Interviewer: The target is cytochrome b562 from Pseudomonadota: MKVFNYLAAAALSFGVATMAKAETVEHFKGESVETLEEAVTHFKRYNHRLETLLKKDSMSADDVTKVHELTYTLENALAKINEELDKLAATLEEVHLASEKYDADAVQKHGEAYMEVIKTISKMGES

The starting design is a 65-residue minibinder: QSFSSASDFFDYLLDFFDDARRRAERAADGDGDAASDAFYNFIFMAMVINHFNRRFGDDFRRRRQ

Co-folded model of the target and the binder:
Amino acid sequence: MKVFNYLAAAALSFGVATMAKAETVEHFKGESVETLEEAVTHFKRYNHRLETLLKKDSMSADDVTKVHELTYTLENALAKINEELDKLAATLEEVHLASEKYDADAVQKHGEAYMEVIKTISKMGES
Amino acid sequence: QSFSSASDFFDYLLDFFDDARRRAERAADGDGDAASDAFYNFIFMAMVINHFNRRFGDDFRRRRQ
Repeated sequence: MKVFNYLAAAALSFGVATMAKAETVEHFKGESVETLEEAVTHFKRYNHRLETLLKKDSMSADDVTKVHELTYTLENALAKINEELDKLAATLEEVHLASEKYDADAVQKHGEAYMEVIKTISKMGES
Repeated sequence: QSFSSASDFFDYLLDFFDDARRRAERAADGDGDAASDAFYNFIFMAMVINHFNRRFGDDFRRRRQ
């Protein structure tokens, strides 16, 4: 658990999410993400790569370039995650409002849309 | 009245969070790839819980009352 505790503390800071949008001299834009599942996959994969680079005793110029490039994809992934969670919360709100009106059809419609996303989230760590 | 739909959805989120936490704890002694996947999945679930808590704070906690 010692390594897990150190990693948990570092990861919970979300330091990558606080990077300012710096002007870069290169035209790198990071990997595009279109769905929540893609965003979470990139979040997990690119954080692993970033962690691996940061654990080195010293970083080459190539390593620093890789870190810079990784952060663009991480920023894209985090932005997409937040966007999709906002949409998901709005869908849950529709379920709540429909239930207050005893509108069973709307409850089922919005509830099924909500649960589809929840089931996707649930499966992301299982495969 | 049967307003449990929102409460049921919050229960699913908490169950997912607990599952992710337990998997990360079990994987912490494992190799790097499996431990990393479980850890960042747990961090993602923490982000989900935090996002809903910030938006629906009182409603999210209401399931216990």

Where do they meet?

Designer: Two binder helices lie against a helical surface. The first covers a hydrophobic patch around target Tyr114 and Ile118. The second crosses target Phe43 and Leu85, with Lys44, His48, Asp86 and Glu93 as polar partners on the target. Every structure and outcome here comes from computation, not measurement.

Interviewer: With that design as the baseline, what do S36H and R55M do?

Designer: In helix 2, binder Ser36 hydrogen-bonds to target His48, while Arg55 bonds to the target's Asp86 backbone and forms a salt bridge with its Glu93. The predicted effect is negative. No reliable pose emerges, though methionine's inability to form that bridge may contribute.

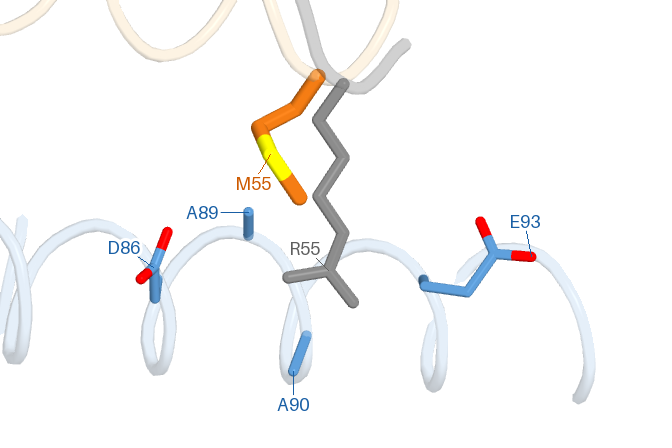
R55M is shown near target Asp86 and Glu93, with the old side chain gray, the new one orange and target residues blue. Only one of the repeated predictions is pictured each time, with dashes for its possible hydrogen bonds; the description keeps to bonds found in a majority of the models.

Interviewer: How about F3L with D33M?

Designer: Binder Phe3, in a loop, has no lasting contact, and Asp33 hydrogen-bonds to target His48. The pair is expected to reduce affinity. The binder's placement is uncertain; losing the aspartate's bond is one possible cause.

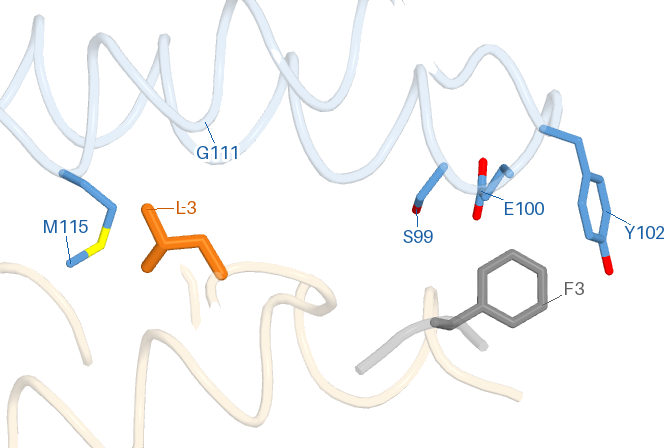
F3L is overlaid on the earlier pose near target Ser99 and Tyr102.

Interviewer: And F3Y with F9L?

Designer: Binder Phe3 has no steady partner, but Phe9, in helix 1, rests against target Leu92, Val95, Gly111, Tyr114 and Met115. The predicted effect is strongly positive, making this the baseline. Binder Tyr3 stays unengaged, while Leu9 keeps all those partners except Gly111 and adds a backbone hydrogen bond to target Tyr114. The smaller leucine may fit better, although the changes are not separated.

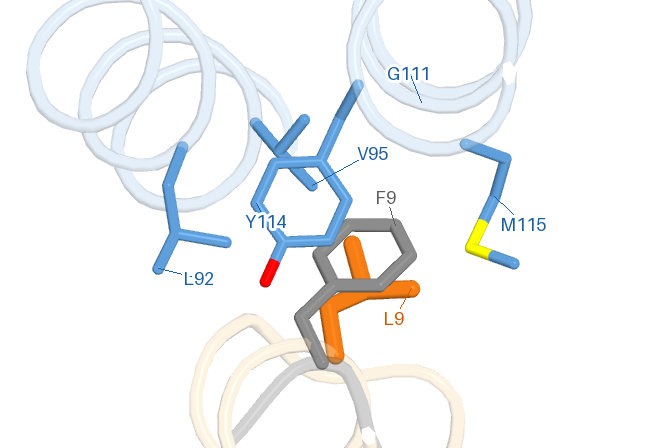
F9L is shown among target Leu92, Val95, Tyr114 and Met115.

Interviewer: What happens with S36K and N41V?

Designer: Binder Ser36 bonds to target His48, and Asn41 grazes target Lys44, Met124 and Gly125. This variant is expected to reduce affinity sharply. Its contacts are unresolved, but a long, positive lysine may be awkward where serine fits.

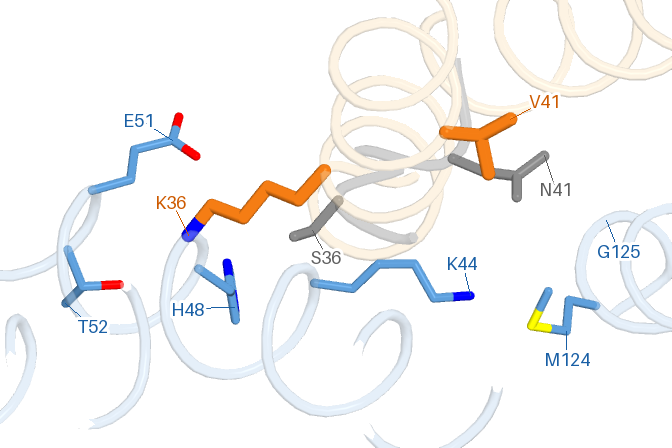
S36K and N41V are overlaid on the earlier pose near target Lys44 and His48.

Interviewer: What of I43P, H51F and R55L together?

Designer: Binder Ile43 touches target Phe43, His51 meets target Leu85 and Asp86, and Arg55 bridges to target Glu93. The predicted effect is strongly negative, with no dependable pose. Proline may disrupt helix 2, and the other changes remove hydrogen-bonding side chains.

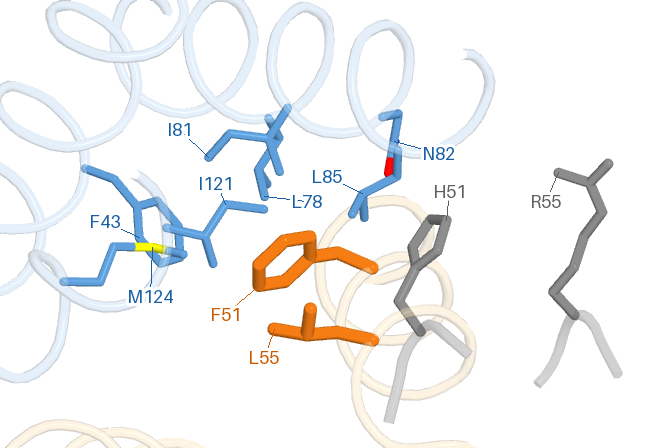
H51F and R55L are shown with target Ile81, Asn82 and Leu85.

Interviewer: And L9G with F10A?

Designer: Binder Leu9 sits in the patch around target Val95, while Phe10 brushes target Leu92 and Tyr114. Here the predicted effect is negative. Glycine keeps the backbone bond but loses the packing, and alanine has no steady contact, suggesting that hydrophobic bulk matters here.

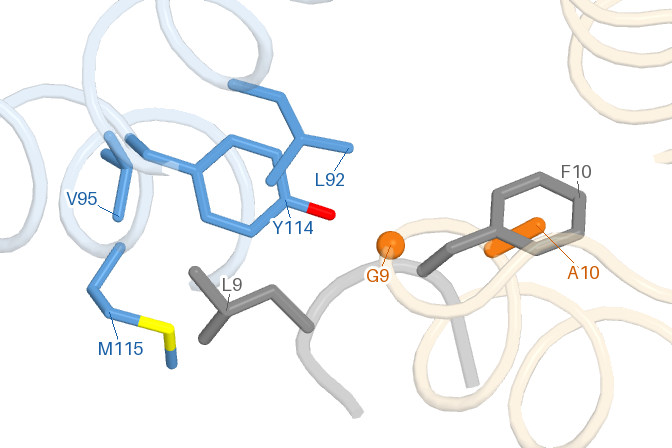
L9G and F10A are shown beside target Leu92, Val95 and Tyr114.

Interviewer: How do Y40Q and H51K fare?

Designer: Binder Tyr40 lies against target Lys44 and Asn47 and hydrogen-bonds to target Glu51; binder His51 bonds to the target's Asp86 backbone. Replacing both is expected to reduce affinity greatly. The pose is unclear, but flexible side chains may substitute poorly for these rings.

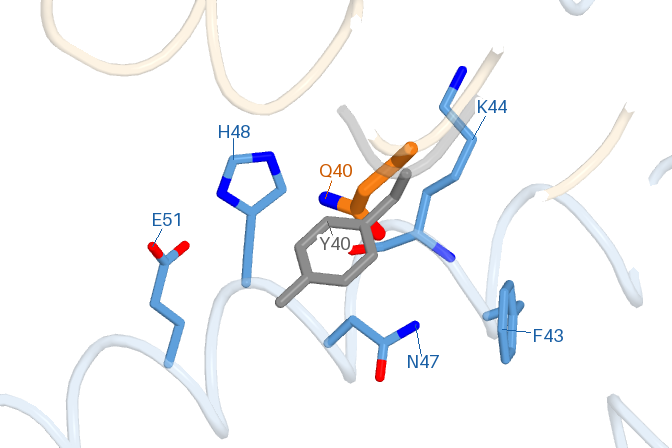
Y40Q is shown with target Lys44, Asn47 and Glu51.

Interviewer: What about S2N and I43V?

Designer: Binder Ser2 is a loop residue without a regular partner, and Ile43 touches target Phe43. The predicted effect is positive, so both changes join the baseline. Binder Asn2 remains free, Val43 still meets target Phe43, and binder Phe16 gains target Ile121. Trimming a methyl group might let the helices settle closer, though neither change is tested alone.

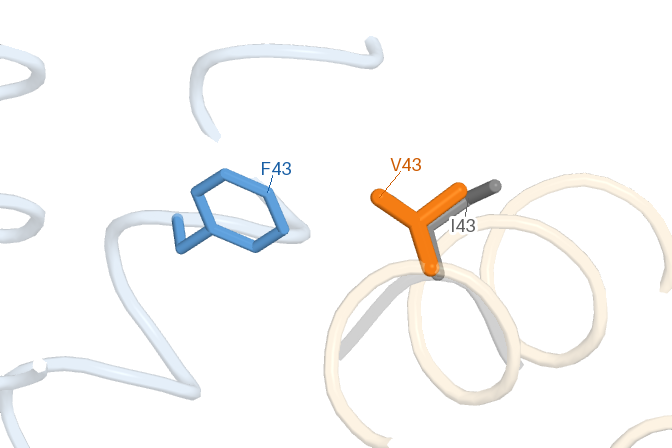
I43V is shown beside target Phe43.

Interviewer: And F39Y with N41D?

Designer: Binder Phe39 has no stable contact, and Asn41 only skims target Lys44, Met124 and Gly125. The predicted effect is strongly negative. Binder Tyr39 finds no partner, while Asp41 gains a salt bridge to target Lys44. Packing is lost between binder Phe16 and target Ile121, and between binder Asp37 and target Lys44, but the contacts do not readily explain so large a drop.

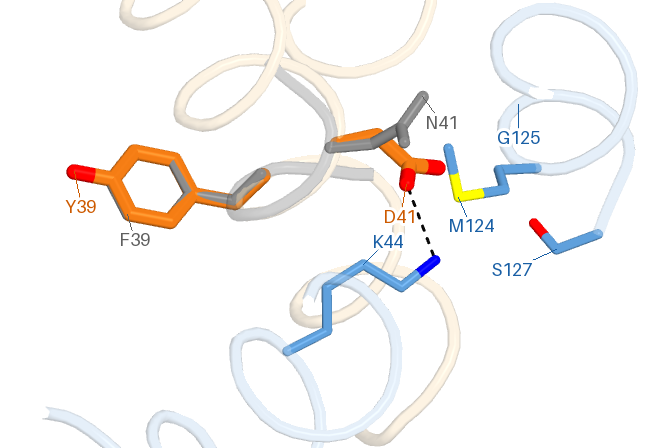
N41D and F39Y are shown with target Lys44, Met124 and Gly125.

Interviewer: What comes of L9F, F16L and Y40Q?

Designer: Binder Leu9 occupies the patch at target Val95, Phe16 covers target Ile118, Ile121 and Ser122, and Tyr40 bonds to target Glu51. The combination is expected to reduce affinity substantially. With three contact sites altered and no trustworthy pose, the cause stays open.

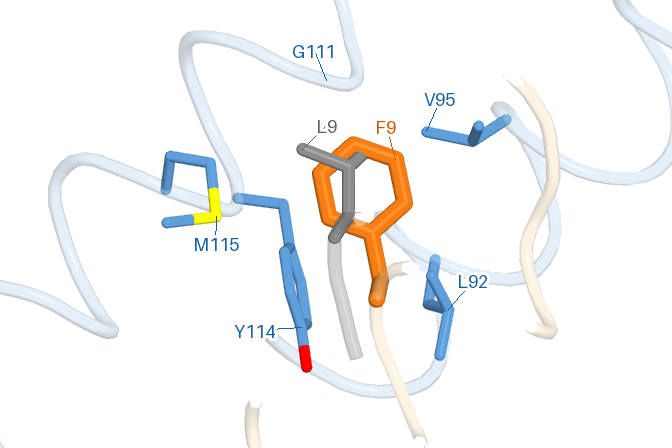
L9F is shown among target Leu92, Val95, Gly111 and Tyr114.

Interviewer: How about F52I with R55Y?

Designer: Binder Phe52 contacts target Leu88, Ala89 and Leu92, while Arg55 engages target Asp86, Ala89 and Glu93. The predicted effect is negative and large. Isoleucine no longer reaches target Leu92, and tyrosine keeps only target Ala89. Shorter reach and lost polar bonds could both matter.

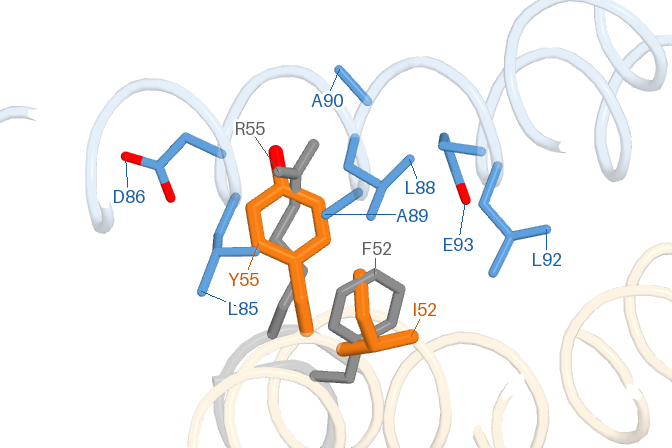
F52I and R55Y are shown with target Ala89, Leu92 and Glu93.

Interviewer: And V48I with H51K?

Designer: Binder Val48 and His51 both touch target Leu85, and the histidine also bonds to target Asp86. These changes are expected to reduce affinity steeply. Yet isoleucine adds target Ile121, and lysine bonds to target Asn82 and bridges to Asp86. Binder Phe16 loses target Ile121 and Phe60 loses target Leu92, so local gains may disturb the wider fit.

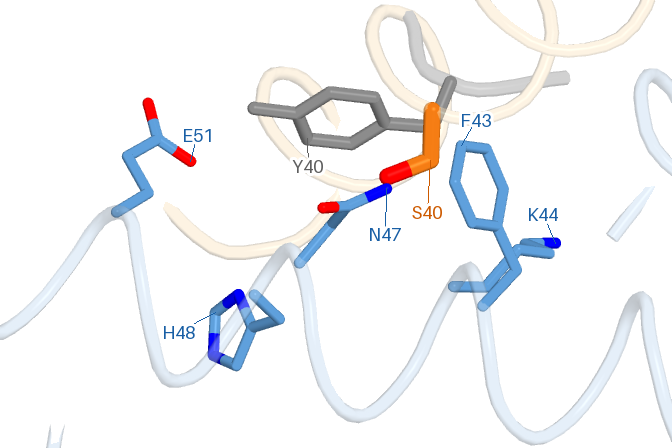
F16Y's companion change Y40S is shown with target Lys44, Asn47 and Glu51.

Interviewer: One variant precedes that pair, on the same baseline: F16Y with Y40S. How does it fare?

Designer: Binder Phe16 covers target Ile118 and Ile121, and Tyr40 spans target Lys44, Asn47 and Glu51. The predicted effect is strongly negative, leaving the placement uncertain. Serine probably lacks the reach, and an added hydroxyl may suit the isoleucines poorly.

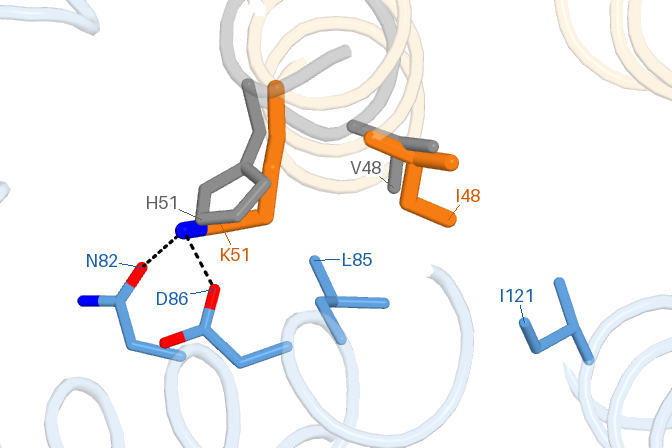
H51K and V48I are shown near target Asn82, Leu85, Asp86 and Ile121, with the old binder overlaid on the new pose.

Interviewer: What do Q1P and L9F do?

Designer: Binder Gln1 has no persistent contact, whereas Leu9 nestles against target Val95 and Tyr114. This variant is expected to reduce affinity greatly. No clear pose results, but the outcome supports a preference for leucine over phenylalanine, without excluding an effect of proline.

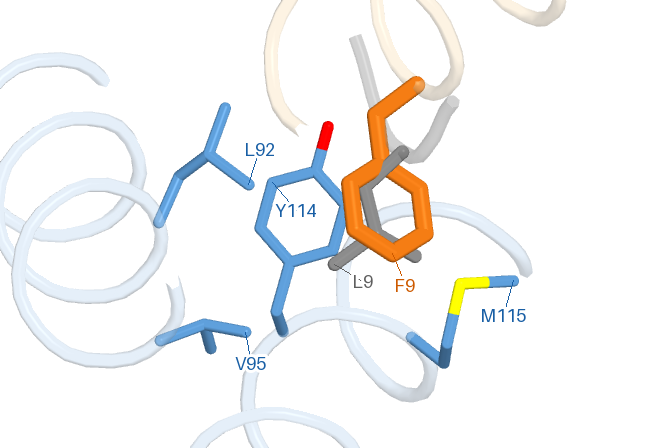
L9F is shown with target Leu92, Val95, Tyr114 and Met115.

Interviewer: And Y40T, V48M and H51N?

Designer: Binder Tyr40 bonds to target Glu51, Val48 touches target Leu85, and His51 bonds to target Asp86. Their joint predicted effect is strongly negative. The new contacts are unknown; removing two rings may strip too much packing from helix 2.

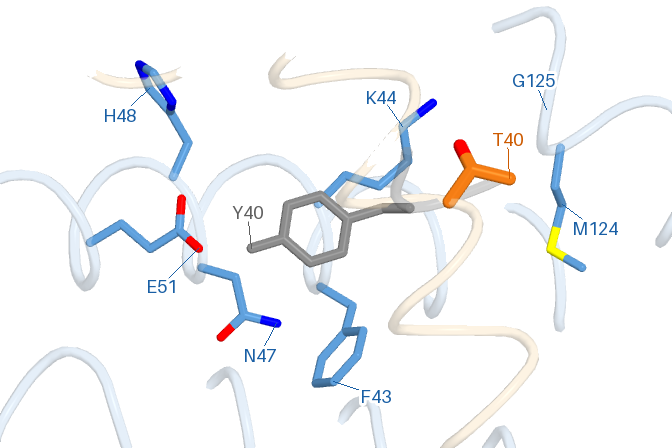
Y40T is shown with target Lys44, Asn47 and Glu51.

Interviewer: What about F16L with Y40N?

Designer: Binder Phe16 rests on target Ile118 and Ile121, and Tyr40 on target Lys44 and Asn47. Shrinking both is expected to reduce affinity sharply. The pose is unsettled, but the shorter side chains plausibly cover less surface.

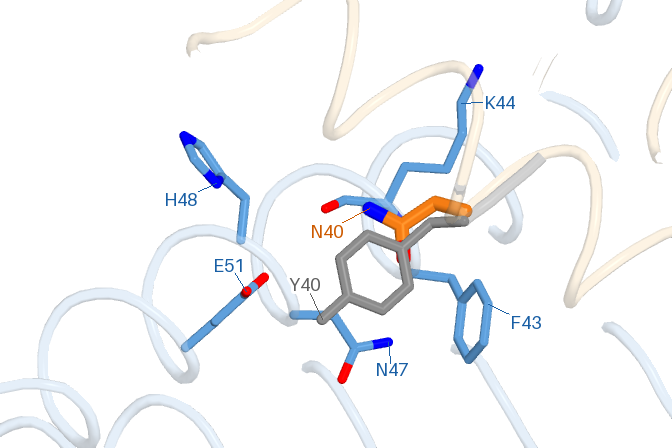
Y40N is overlaid on the earlier pose near target Lys44, Asn47 and Glu51.

Interviewer: And F16L, F44L and H51K?

Designer: Binder Phe44 lies among target Leu36, Val40, Ile81, Ile121 and Met124; binder Phe16 meets target Ile118, and His51 target Asp86. A large negative effect is predicted, without a credible pose. Leucine may underfill that broad hydrophobic site, though the other two changes also occur in other unfavorable variants.

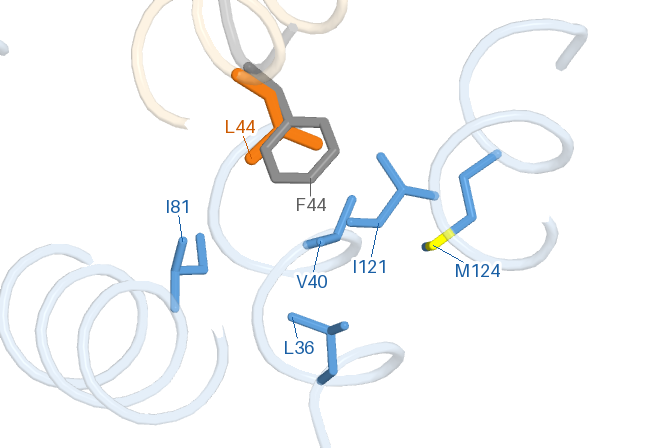
F44L is shown with target Leu36, Val40 and Ile81.

Interviewer: How do L9F, D37S and Y40H fare?

Designer: Binder Leu9 contacts target Tyr114, Asp37 bridges to target Lys44, and Tyr40 bonds to target Glu51. Together the changes are expected to reduce affinity greatly. The geometry is uncertain, but crowding at binder position 9, lost charge and a shorter ring could each contribute.

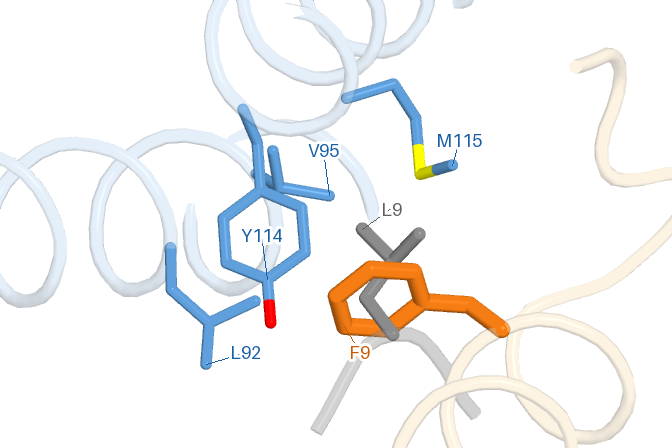
L9F is overlaid on the earlier pose near target Leu92, Val95 and Tyr114.

Interviewer: What about F39Y, N41D and D59R?

Designer: Binder Phe39 and the loop residue Asp59 lack steady partners, and Asn41 lightly touches target Lys44. This variant is expected to enhance affinity and becomes the baseline. Binder Tyr39 grazes target Asn5, Asp41 bridges to target Lys44, and Arg59 bridges to target Glu93. Since F39Y and N41D alone have a strongly negative predicted effect on the same baseline, D59R makes the difference. It probably replaces repulsion near the glutamate with attraction.

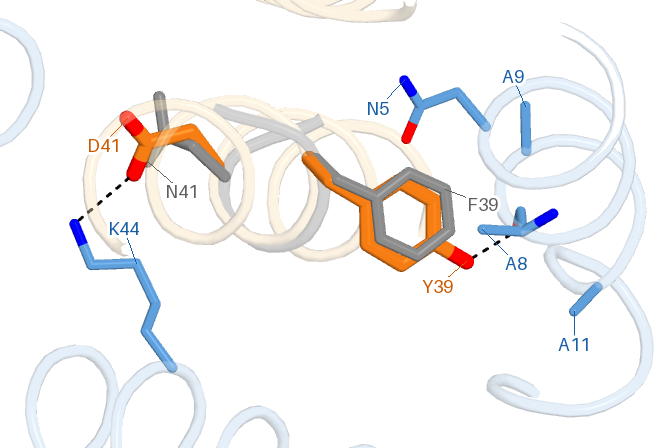
F39Y and N41D are shown near target Asn5 and Lys44, with the old binder overlaid on the new pose.

Interviewer: Which design is best overall?

Designer: That one, carrying S2N, F3Y, F9L, F39Y, N41D, I43V and D59R. Its modelled interface is confident, and the predicted effect relative to the start is strongly positive. Its sequence is: QNYSSASDLFDYLLDFFDDARRRAERAADGDGDAASDAYYDFVFMAMVINHFNRRFGDRFRRRRQ

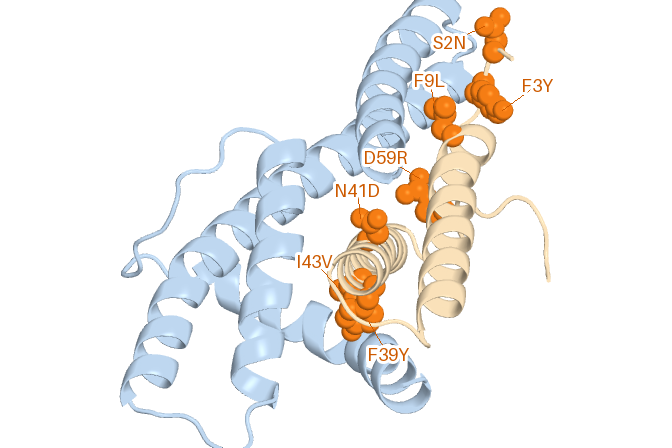
The final complex shows the target in pale blue, the binder in pale orange and the changed side chains as orange spheres.

Interviewer: So what does this target want from a binder?

Designer: The predictions favor well-fitted hydrophobic side chains bordered by complementary polar ones. On binder helix 1, that means leucine at 9 against target Val95 and Tyr114, and phenylalanine at 16 against target Ile118. On helix 2, they favor valines at 43 and 48 and broad phenylalanine rings at 44 and 52.

Around these, binder Asp33 and Ser36 hydrogen-bond to target His48, Tyr40 to target Glu51, and His51 to target Asp86. Binder Asp37 pairs with target Lys44, and arginines at binder 55 and 59 pair with target Glu93.

The predictions argue against phenylalanine or glycine at binder position 9, shrinking the interface aromatics, removing Arg55 or putting proline in helix 2. Most of these preferences are inferred from combined changes. A new salt bridge is no guarantee either: some variants gain one and are still expected to lose affinity.